# Nanobody designs against a fimbrial protein from Enterobacterales

Target sequence: MKQITASAIAMSLLVLANSATANTGQVEFIGAVTDQTCNIYPEVGGLIKSTIDLGTMKTDGTGAQEVNFKLVPDTQECLEKTSASVGWQSAGFNAAGLANMKGDATGAAIELIAVNSKSANEKVTFNKQNIEFENASGIGAFEFKTKMVKSGTAAATPGTVIATASYAVAYK

Starting nanobody, numbered sequentially like the target: QVQLQESGGGLVQAGGSLRLSCVASGRTEGIIQMVWFRQAPGKERKFVAAIGRILTYYAESVKGRFTISRDNAKNTVHLQMNSLKPEDTAVYYCHSVELGSMEEYWGKGTQVTVSS

Computed backbone of the complex, before any changes:
């Protein structure tokens, strides 16, 4: 049993690269080229937070709670910008949204929708991770809604749902 | 570390006003948001108001009556509470979040009592 702990940790890191051959891995890069710089923070209900609590969902996909959050700039200059892109990046993006990267539930994913984007209510998936925002009166905050969803037709299995994504904001 | 100290609480009649202050000390340069919460006896701690560098937020129950403001030179946040109601009776806590680490800090609270 003592030999397993180091191997288990190493196998966990290599399991994320399991669809690749041995001696390979992934590194992800995100950044922005922008006309205006400011800090951009996640905000839920007036509070700056780095964790979005999605509550619970039943295995049949019912009872999921929709959570609204924003990415908020910290300067007036950024608040007043009328055009921007928000790029999202995670190894977990798929056609359903954001996969359960680190939790032990199967058949669940996280839906992420841009609310006040140029194309309103636009889903963030691996096919479209760059979301455009445009508002002649100023964009203000970048508004999103998110919830757990079933990722297929079969019932999900019980377990935790844990995922991470990065964002970058480019003002134009 | 950051330390938060509230002051300005007290007893006031309904319809009256109080001004709360929260002074931050220590390594304060990374604080991105200052928040007021309140907790009535036997109740959950509830959000009241928040102030970042430029944006302010208010709980619906206090909009129009409470004003949050910031004095960056003194690392102090104020909560001006007008038109006070007995329902505003609570311990008021100051709360902050640090940039980068997202580490949270809490004050010890100040009592506000609104008599009818």
């Amino acid at each position: 049993m003592k030999q397993i702990t180091a191997s288990a940790i190493a196998m966990s890191l290599l399991v994320l690269a399991n669809s690749a051959t041995a001696n390979t891995g992934q590194v992800e890069f995100i950044g922005a080229v922008t006309d205006q710089t400011c800090n951009i923070y996640p905000e839920v209900g007036g509070l700056i937070k780095s964790t979005i609590d999605l509550g619970t969902m039943k295995t049949d996909g019912t009872g999921a709670q929709e959570v609204n959050f924003k990415l908020v700039p910290d300067t007036q200059e950024c608040l007043e910008k009328t055009s921007a892109s928000v790029g999202w990046q995670s190894a977990g993006f798929n056609a359903a949204g954001l996969a359960n990267m680190k939790g032990d539930a199967t058949g669940a994913a996280i839906e992420l929708i841009a609310v006040n984007s140029k194309s309103a209510n636009e889903k963030v998936t691996f096919n479209k991770q760059n979301i455009e925002f445009e508002n002649a009166s100023g964009i203000g905050a970048f508004e999103f809604k998110t919830k757990m969803v079933k990722s297929g037709t079969a019932a999900a299995t019980p377990g935790t749902v844990i995922a991470t994504a990065s964002y970058a904001v480019a003002y134009k | 570390q950051v330390q938060l100290q509230e002051s300005g609480g007290g007893l006031v009649q309904a319809g009256g006003s109080l001004r709360l202050s929260c002074v931050a000390s220590g390594r304060t340069e990374g604080i991105i948001q200052m928040v007021w919460f309140r907790q009535a006896p036997g109740k959950e701690r509830k959000f009241v108001a928040a102030i970042g560098r430029i944006l302010t937020y208010y709980a619906e129950s206090v909009k129009g009556r409470f004003t949050i403001s910031r004095d960056n030179a003194k690392n102090t946040v104020h909560l001006q509470m007008n038109s006070l109601k007995p329902e505003d009776t609570a311990v008021y806590y100051c709360h902050s979040v640090e940039l980068g680490s997202m580490e949270e800090y809490w004050g010890k609270g100040t009592q506000v009592t609104v008599s009818s």

All structures and binding effects here come from computation, not experiment.

## CDR2 and CDR3 along the target's strands and loops

Design 1. The starting nanobody is the first template, meaning the best design so far. Its L55 (CDR2) rests on target V72 and L79, and its L99 (CDR3) on target Y41. Would L55H/L99R leave binding unaffected?

Result: No, predicted binding drops, and no reliable pose emerges. Both swaps put polar groups against nonpolar surface, so either could be responsible.

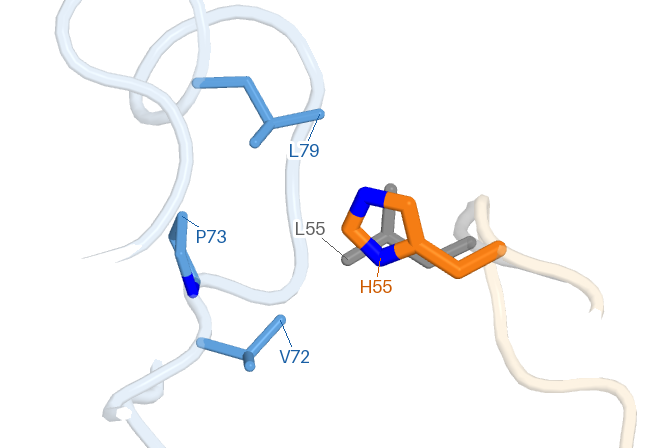
L55H near target V72, P73 and L79, with the old side chain gray, the new one orange and target residues blue. Here and below, any dashes link polar atoms that lie close in one sampled model; the description keeps to bonds found in a majority of the models.

Design 2. In CDR2, A50 only grazes target G46, while L55 meets target V72 and L79. What do you predict A50V/L55W does to complex formation?

Result: It is predicted to be strongly disfavoured, with no dependable pose. Both side chains grow, so crowding is plausible.

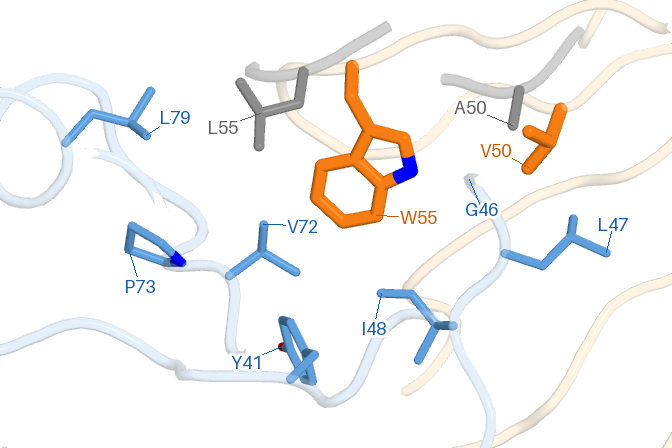
A50V/L55W among target Y41, G46, L47, I48, V72 and L79.

Design 3. G52, in CDR2, makes no lasting contact with the target. How would you summarise the binding consequence of G52Y?

Result: Greatly reduced predicted binding. The pose is uncertain, so contacts offer no explanation, though the ring may lack room in this loop.

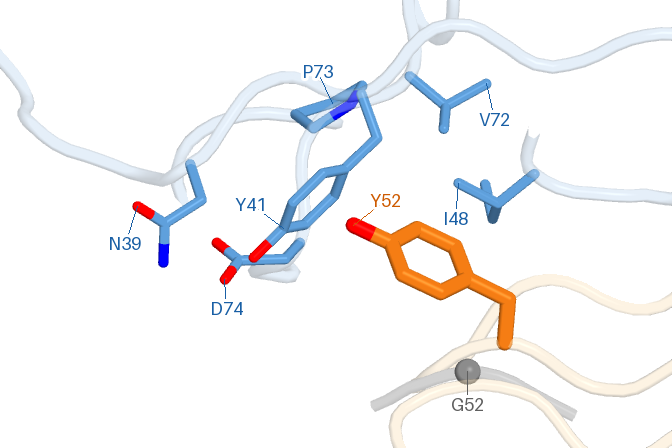
G52Y beside target N39, Y41, I48 and V72 to D74.

Design 4. M102, in CDR3, lies against target loop residues I48, K49 and S50. Is it true that M102D would leave binding unaffected?

Result: No, computed binding falls, and the model settles on no trustworthy pose. A short, charged side chain probably cannot replace methionine's nonpolar contact, even with a lysine nearby.

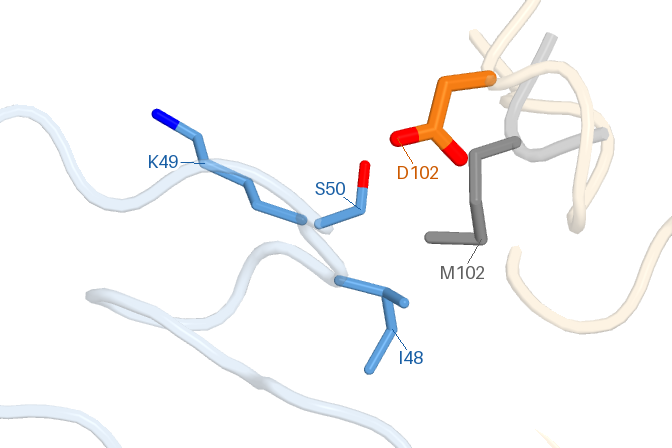
M102D laid onto the template's pose, beside target I48, K49 and S50.

Design 5. A50 skims target G46, R53 (CDR2) forms a salt bridge with target D74, and L55 touches target V72 and L79. How should A50L/R53K/L55R affect complex formation?

Result: It is predicted to be heavily disfavoured, with the pose unresolved. Lysine preserves the charge at 53, so bulk at 50 or charge at 55 may matter more, but no swap is isolated.

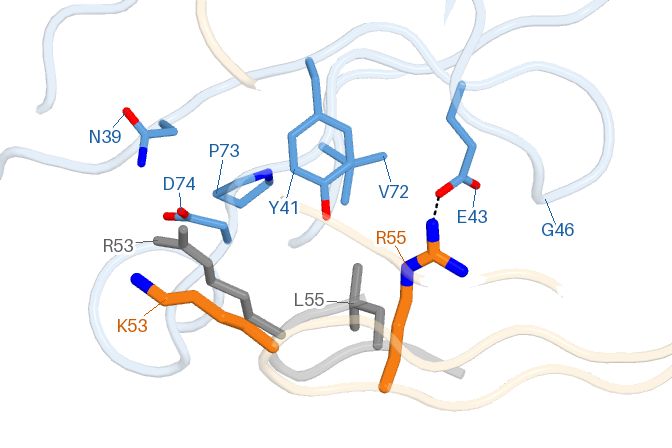
R53K and L55R near target Y41, E43, G46, V72 and D74.

Design 6. The template's M102 covers target I48, K49 and S50. What does M102W mean for binding?

Result: Enhanced predicted binding, and this design becomes the template. W102 touches the same residues, presumably covering them more fully with its broad ring. Together with M102D, this suggests the site prefers a large nonpolar surface.

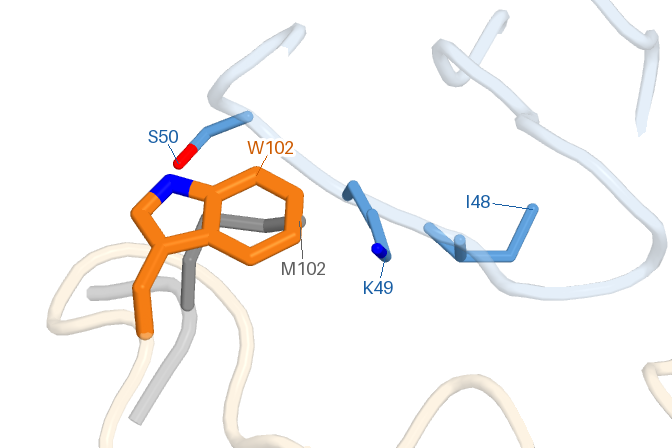
M102W against target I48, K49 and S50.

## CDR2 around target D74, and neighbouring positions

Design 7. With W102 in place, G52 has no stable target contact. Would G52Y leave binding unchanged?

Result: No, modelled binding declines. Y52 reaches target Y41, I48, V72 and D74, but the binder's I54 leaves target D74 and T75 and picks up Q76. The ring seems to fit at the cost of displacing its own loop.

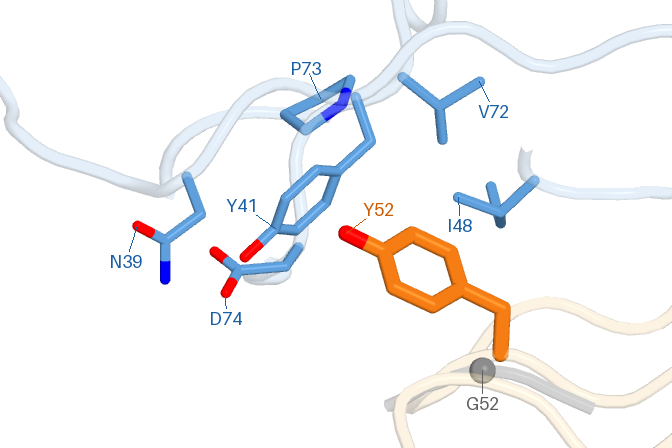
G52Y amid target Y41, I48, V72 and D74.

Design 8. I54, in CDR2, contacts target D74, T75 and L79, and L99 leans on target Y41. What do you predict for complex formation with I54V/L99K?

Result: It is predicted to be favoured, and both swaps enter the template. V54 keeps isoleucine's partners, K99 trades the Y41 contact for a hydrogen bond to target N39, and W102 gains target P42. The new bond may help, but the credit cannot be divided.

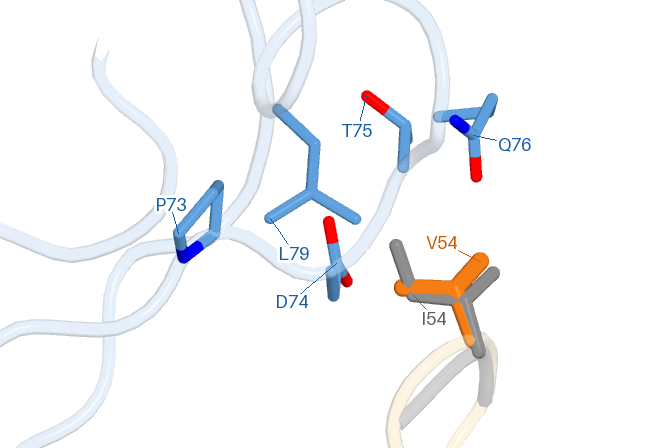
I54V beside target D74, T75, Q76 and L79.

Design 9. V35, in CDR1, sits on target L47, and L55 on target V72 and L79. How would you sum up the effect of V35N/L55H?

Result: Sharply reduced predicted binding. N35 still meets L47, H55 keeps only L79, and the binder's Y57 shifts from target E43 to G45. Polar groups probably suit these hydrophobic partners poorly, though either swap could dominate.

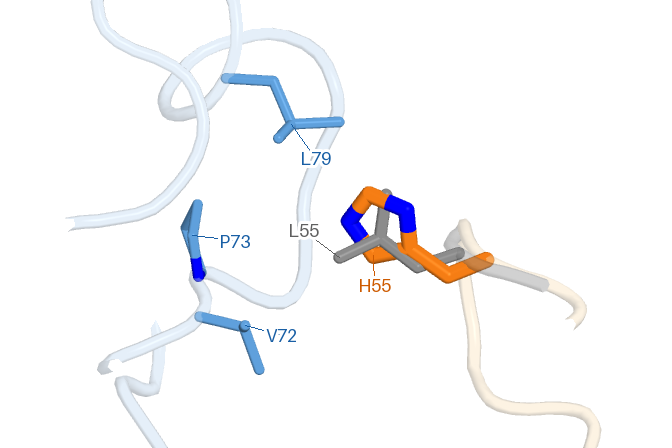
L55H near target V72, P73 and L79.

Design 10. V54 touches target D74, T75 and L79, next to L55 on target V72 and L79. Is binding indifferent to V54I/L55V?

Result: No, it is predicted to drop steeply. I54 adds target Q76, while V55 loses V72. Since earlier templates carried I54, the shorter, branched valine at 55 is the likelier cause, although it is not tested alone.

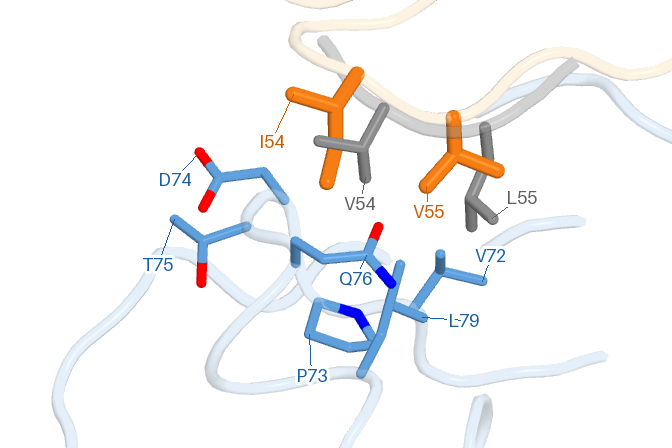
V54I/L55V alongside target V72 to Q76 and L79.

Design 11. The template now carries V54, K99 and W102, and G52 still lacks a steady target partner. What would G52Y do to complex formation here?

Result: It is predicted to be strongly disfavoured. Y52 contacts target Y41, I48, V72, P73 and D74, but V54 loses D74, T75 and L79. Again the ring appears to push its neighbour off the target.

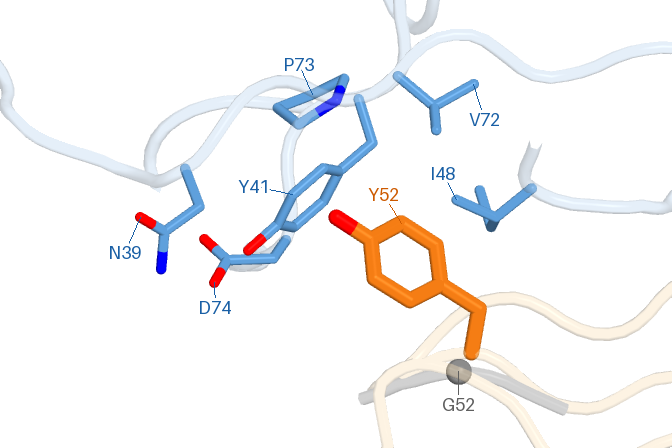
G52Y among target Y41, I48 and V72 to D74.

## CDR1 and CDR2 around target Y41 and I48

Design 12. I32, in CDR1, lies against target Y41 and I48. What is the binding consequence of I32V?

Result: Reduced predicted binding. V32 retains both partners, while W102 loses target P42. One carbon fewer may leave the packing looser.

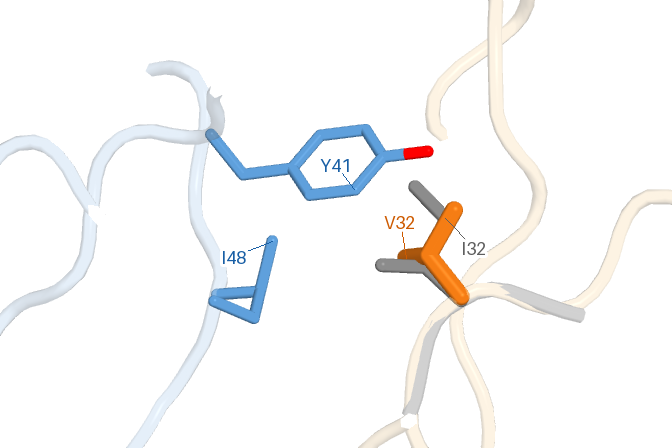
I32V next to target Y41 and I48.

Design 13. I32 touches target Y41 and I48, G52 has no steady partner, and R53 pairs with target D74. Would I32L/G52Y/R53G leave binding as it is?

Result: No, predicted binding rises greatly, making this the template. Y52 nestles among target Y41, I48, V72, P73 and D74 and hydrogen-bonds to the backbone of N39 and V72. L32 keeps only Y41, and G53 gives up the salt bridge. V54 exchanges its packing on D74 and L79 for a backbone-to-backbone hydrogen bond with D74, and W102 trades target P42 for Y41.

G52Y alone lowers predicted binding on every template tried, so context matters. Glycine may let the loop bend around the ring, and leucine may clear space near I48, but their contributions are not separated.

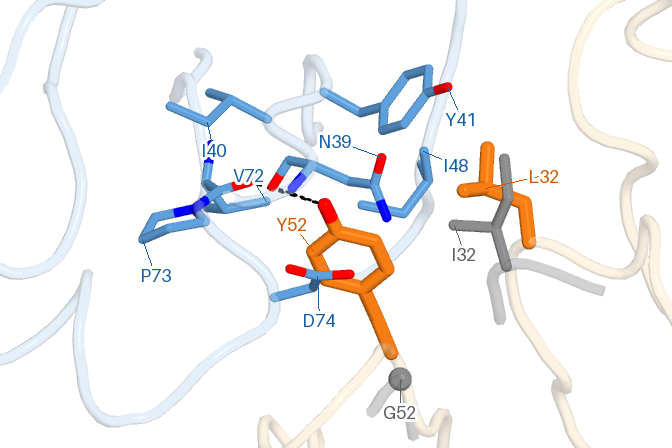
I32L and G52Y with target N39 to Y41, I48 and V72 to D74.

Design 14. Q33, in CDR1, hydrogen-bonds to the backbone of target G46 and I48 and contacts L47 and I48. Y52 fills the space between target Y41, I48 and V72 to D74. Can you predict the effect of Q33F/Y52R on complex formation?

Result: It is predicted to be severely disfavoured, with no credible pose. Phenylalanine cannot make glutamine's side-chain hydrogen bonds, and arginine brings charge into a largely nonpolar site. Either might suffice.

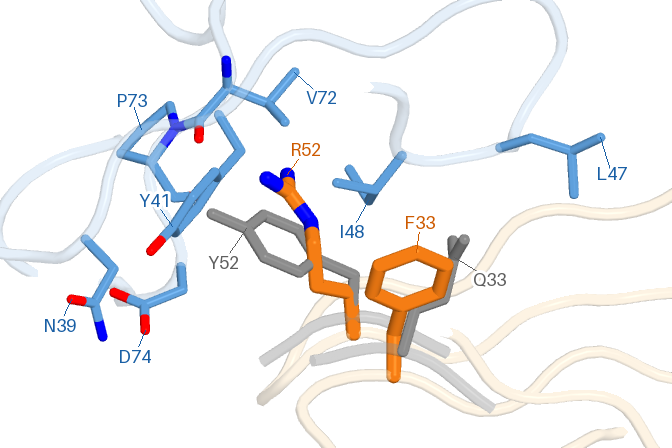
Q33F/Y52R laid onto the template's pose, near target Y41, L47, I48, V72 and D74.

Design 15. Y52 combines ring packing with hydrogen bonds to the backbone of target N39 and V72. How would you summarise binding with Y52F?

Result: Essentially unaltered predicted binding, so the template stays. F52 loses those bonds and the P73 contact but keeps target Y41, I48, V72 and D74. The ring apparently matters more than the hydroxyl.

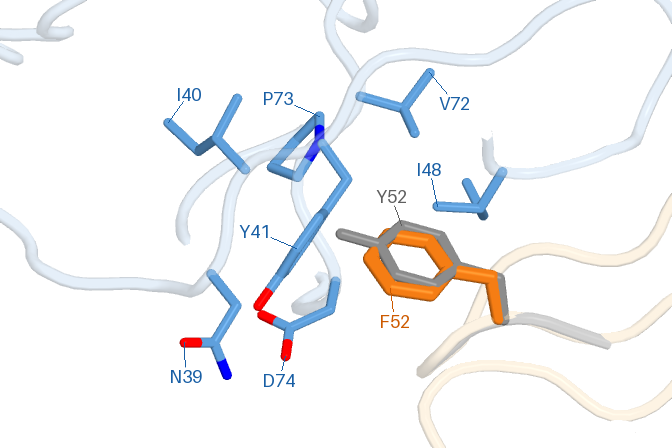
Y52F among target N39 to Y41, I48 and V72 to D74.

## What the target wants

The best design is design 13, which carries I32L/G52Y/R53G/I54V/L99K/M102W. It has a confidently modelled interface and is predicted to bind far better than the starting nanobody.

Its sequence: QVQLQESGGGLVQAGGSLRLSCVASGRTEGILQMVWFRQAPGKERKFVAAIYGVLTYYAESVKGRFTISRDNAKNTVHLQMNSLKPEDTAVYYCHSVEKGSWEEYWGKGTQVTVSS

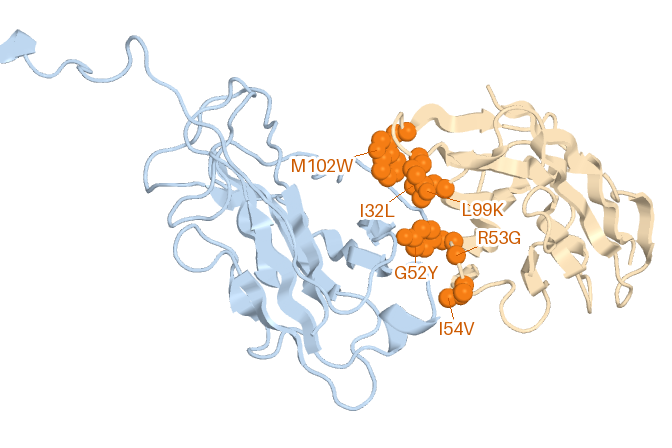
The whole final complex, with the target pale blue, the binder pale orange and side chains that differ from the start as orange spheres.

The predictions favour an aromatic ring, tyrosine or phenylalanine, at binder position 52, between target Y41, I48 and V72 to D74, but only in the design that also has L32 and G53. They favour tryptophan at 102, covering target Y41 and I48 to S50. V54 holds the backbone of target D74, and the R53 salt bridge is dispensable in this setting. K99 keeps no steady contact in the best design, so its role is uncertain.

The retained contacts are Q33 with the backbone of target G46 and I48, V35 and framework F37 and F47 with target L47, L55 with target L79, and Y57 with target E43 and G46. Of these, positions 37, 47 and 57 are untested.

The predictions argue against aspartate at 102, valine at 32, and tyrosine added at 52 by itself. Replacing Q33, V35 or L55, enlarging A50, or placing arginine at 52 also looks unfavourable, though each is seen only alongside other swaps.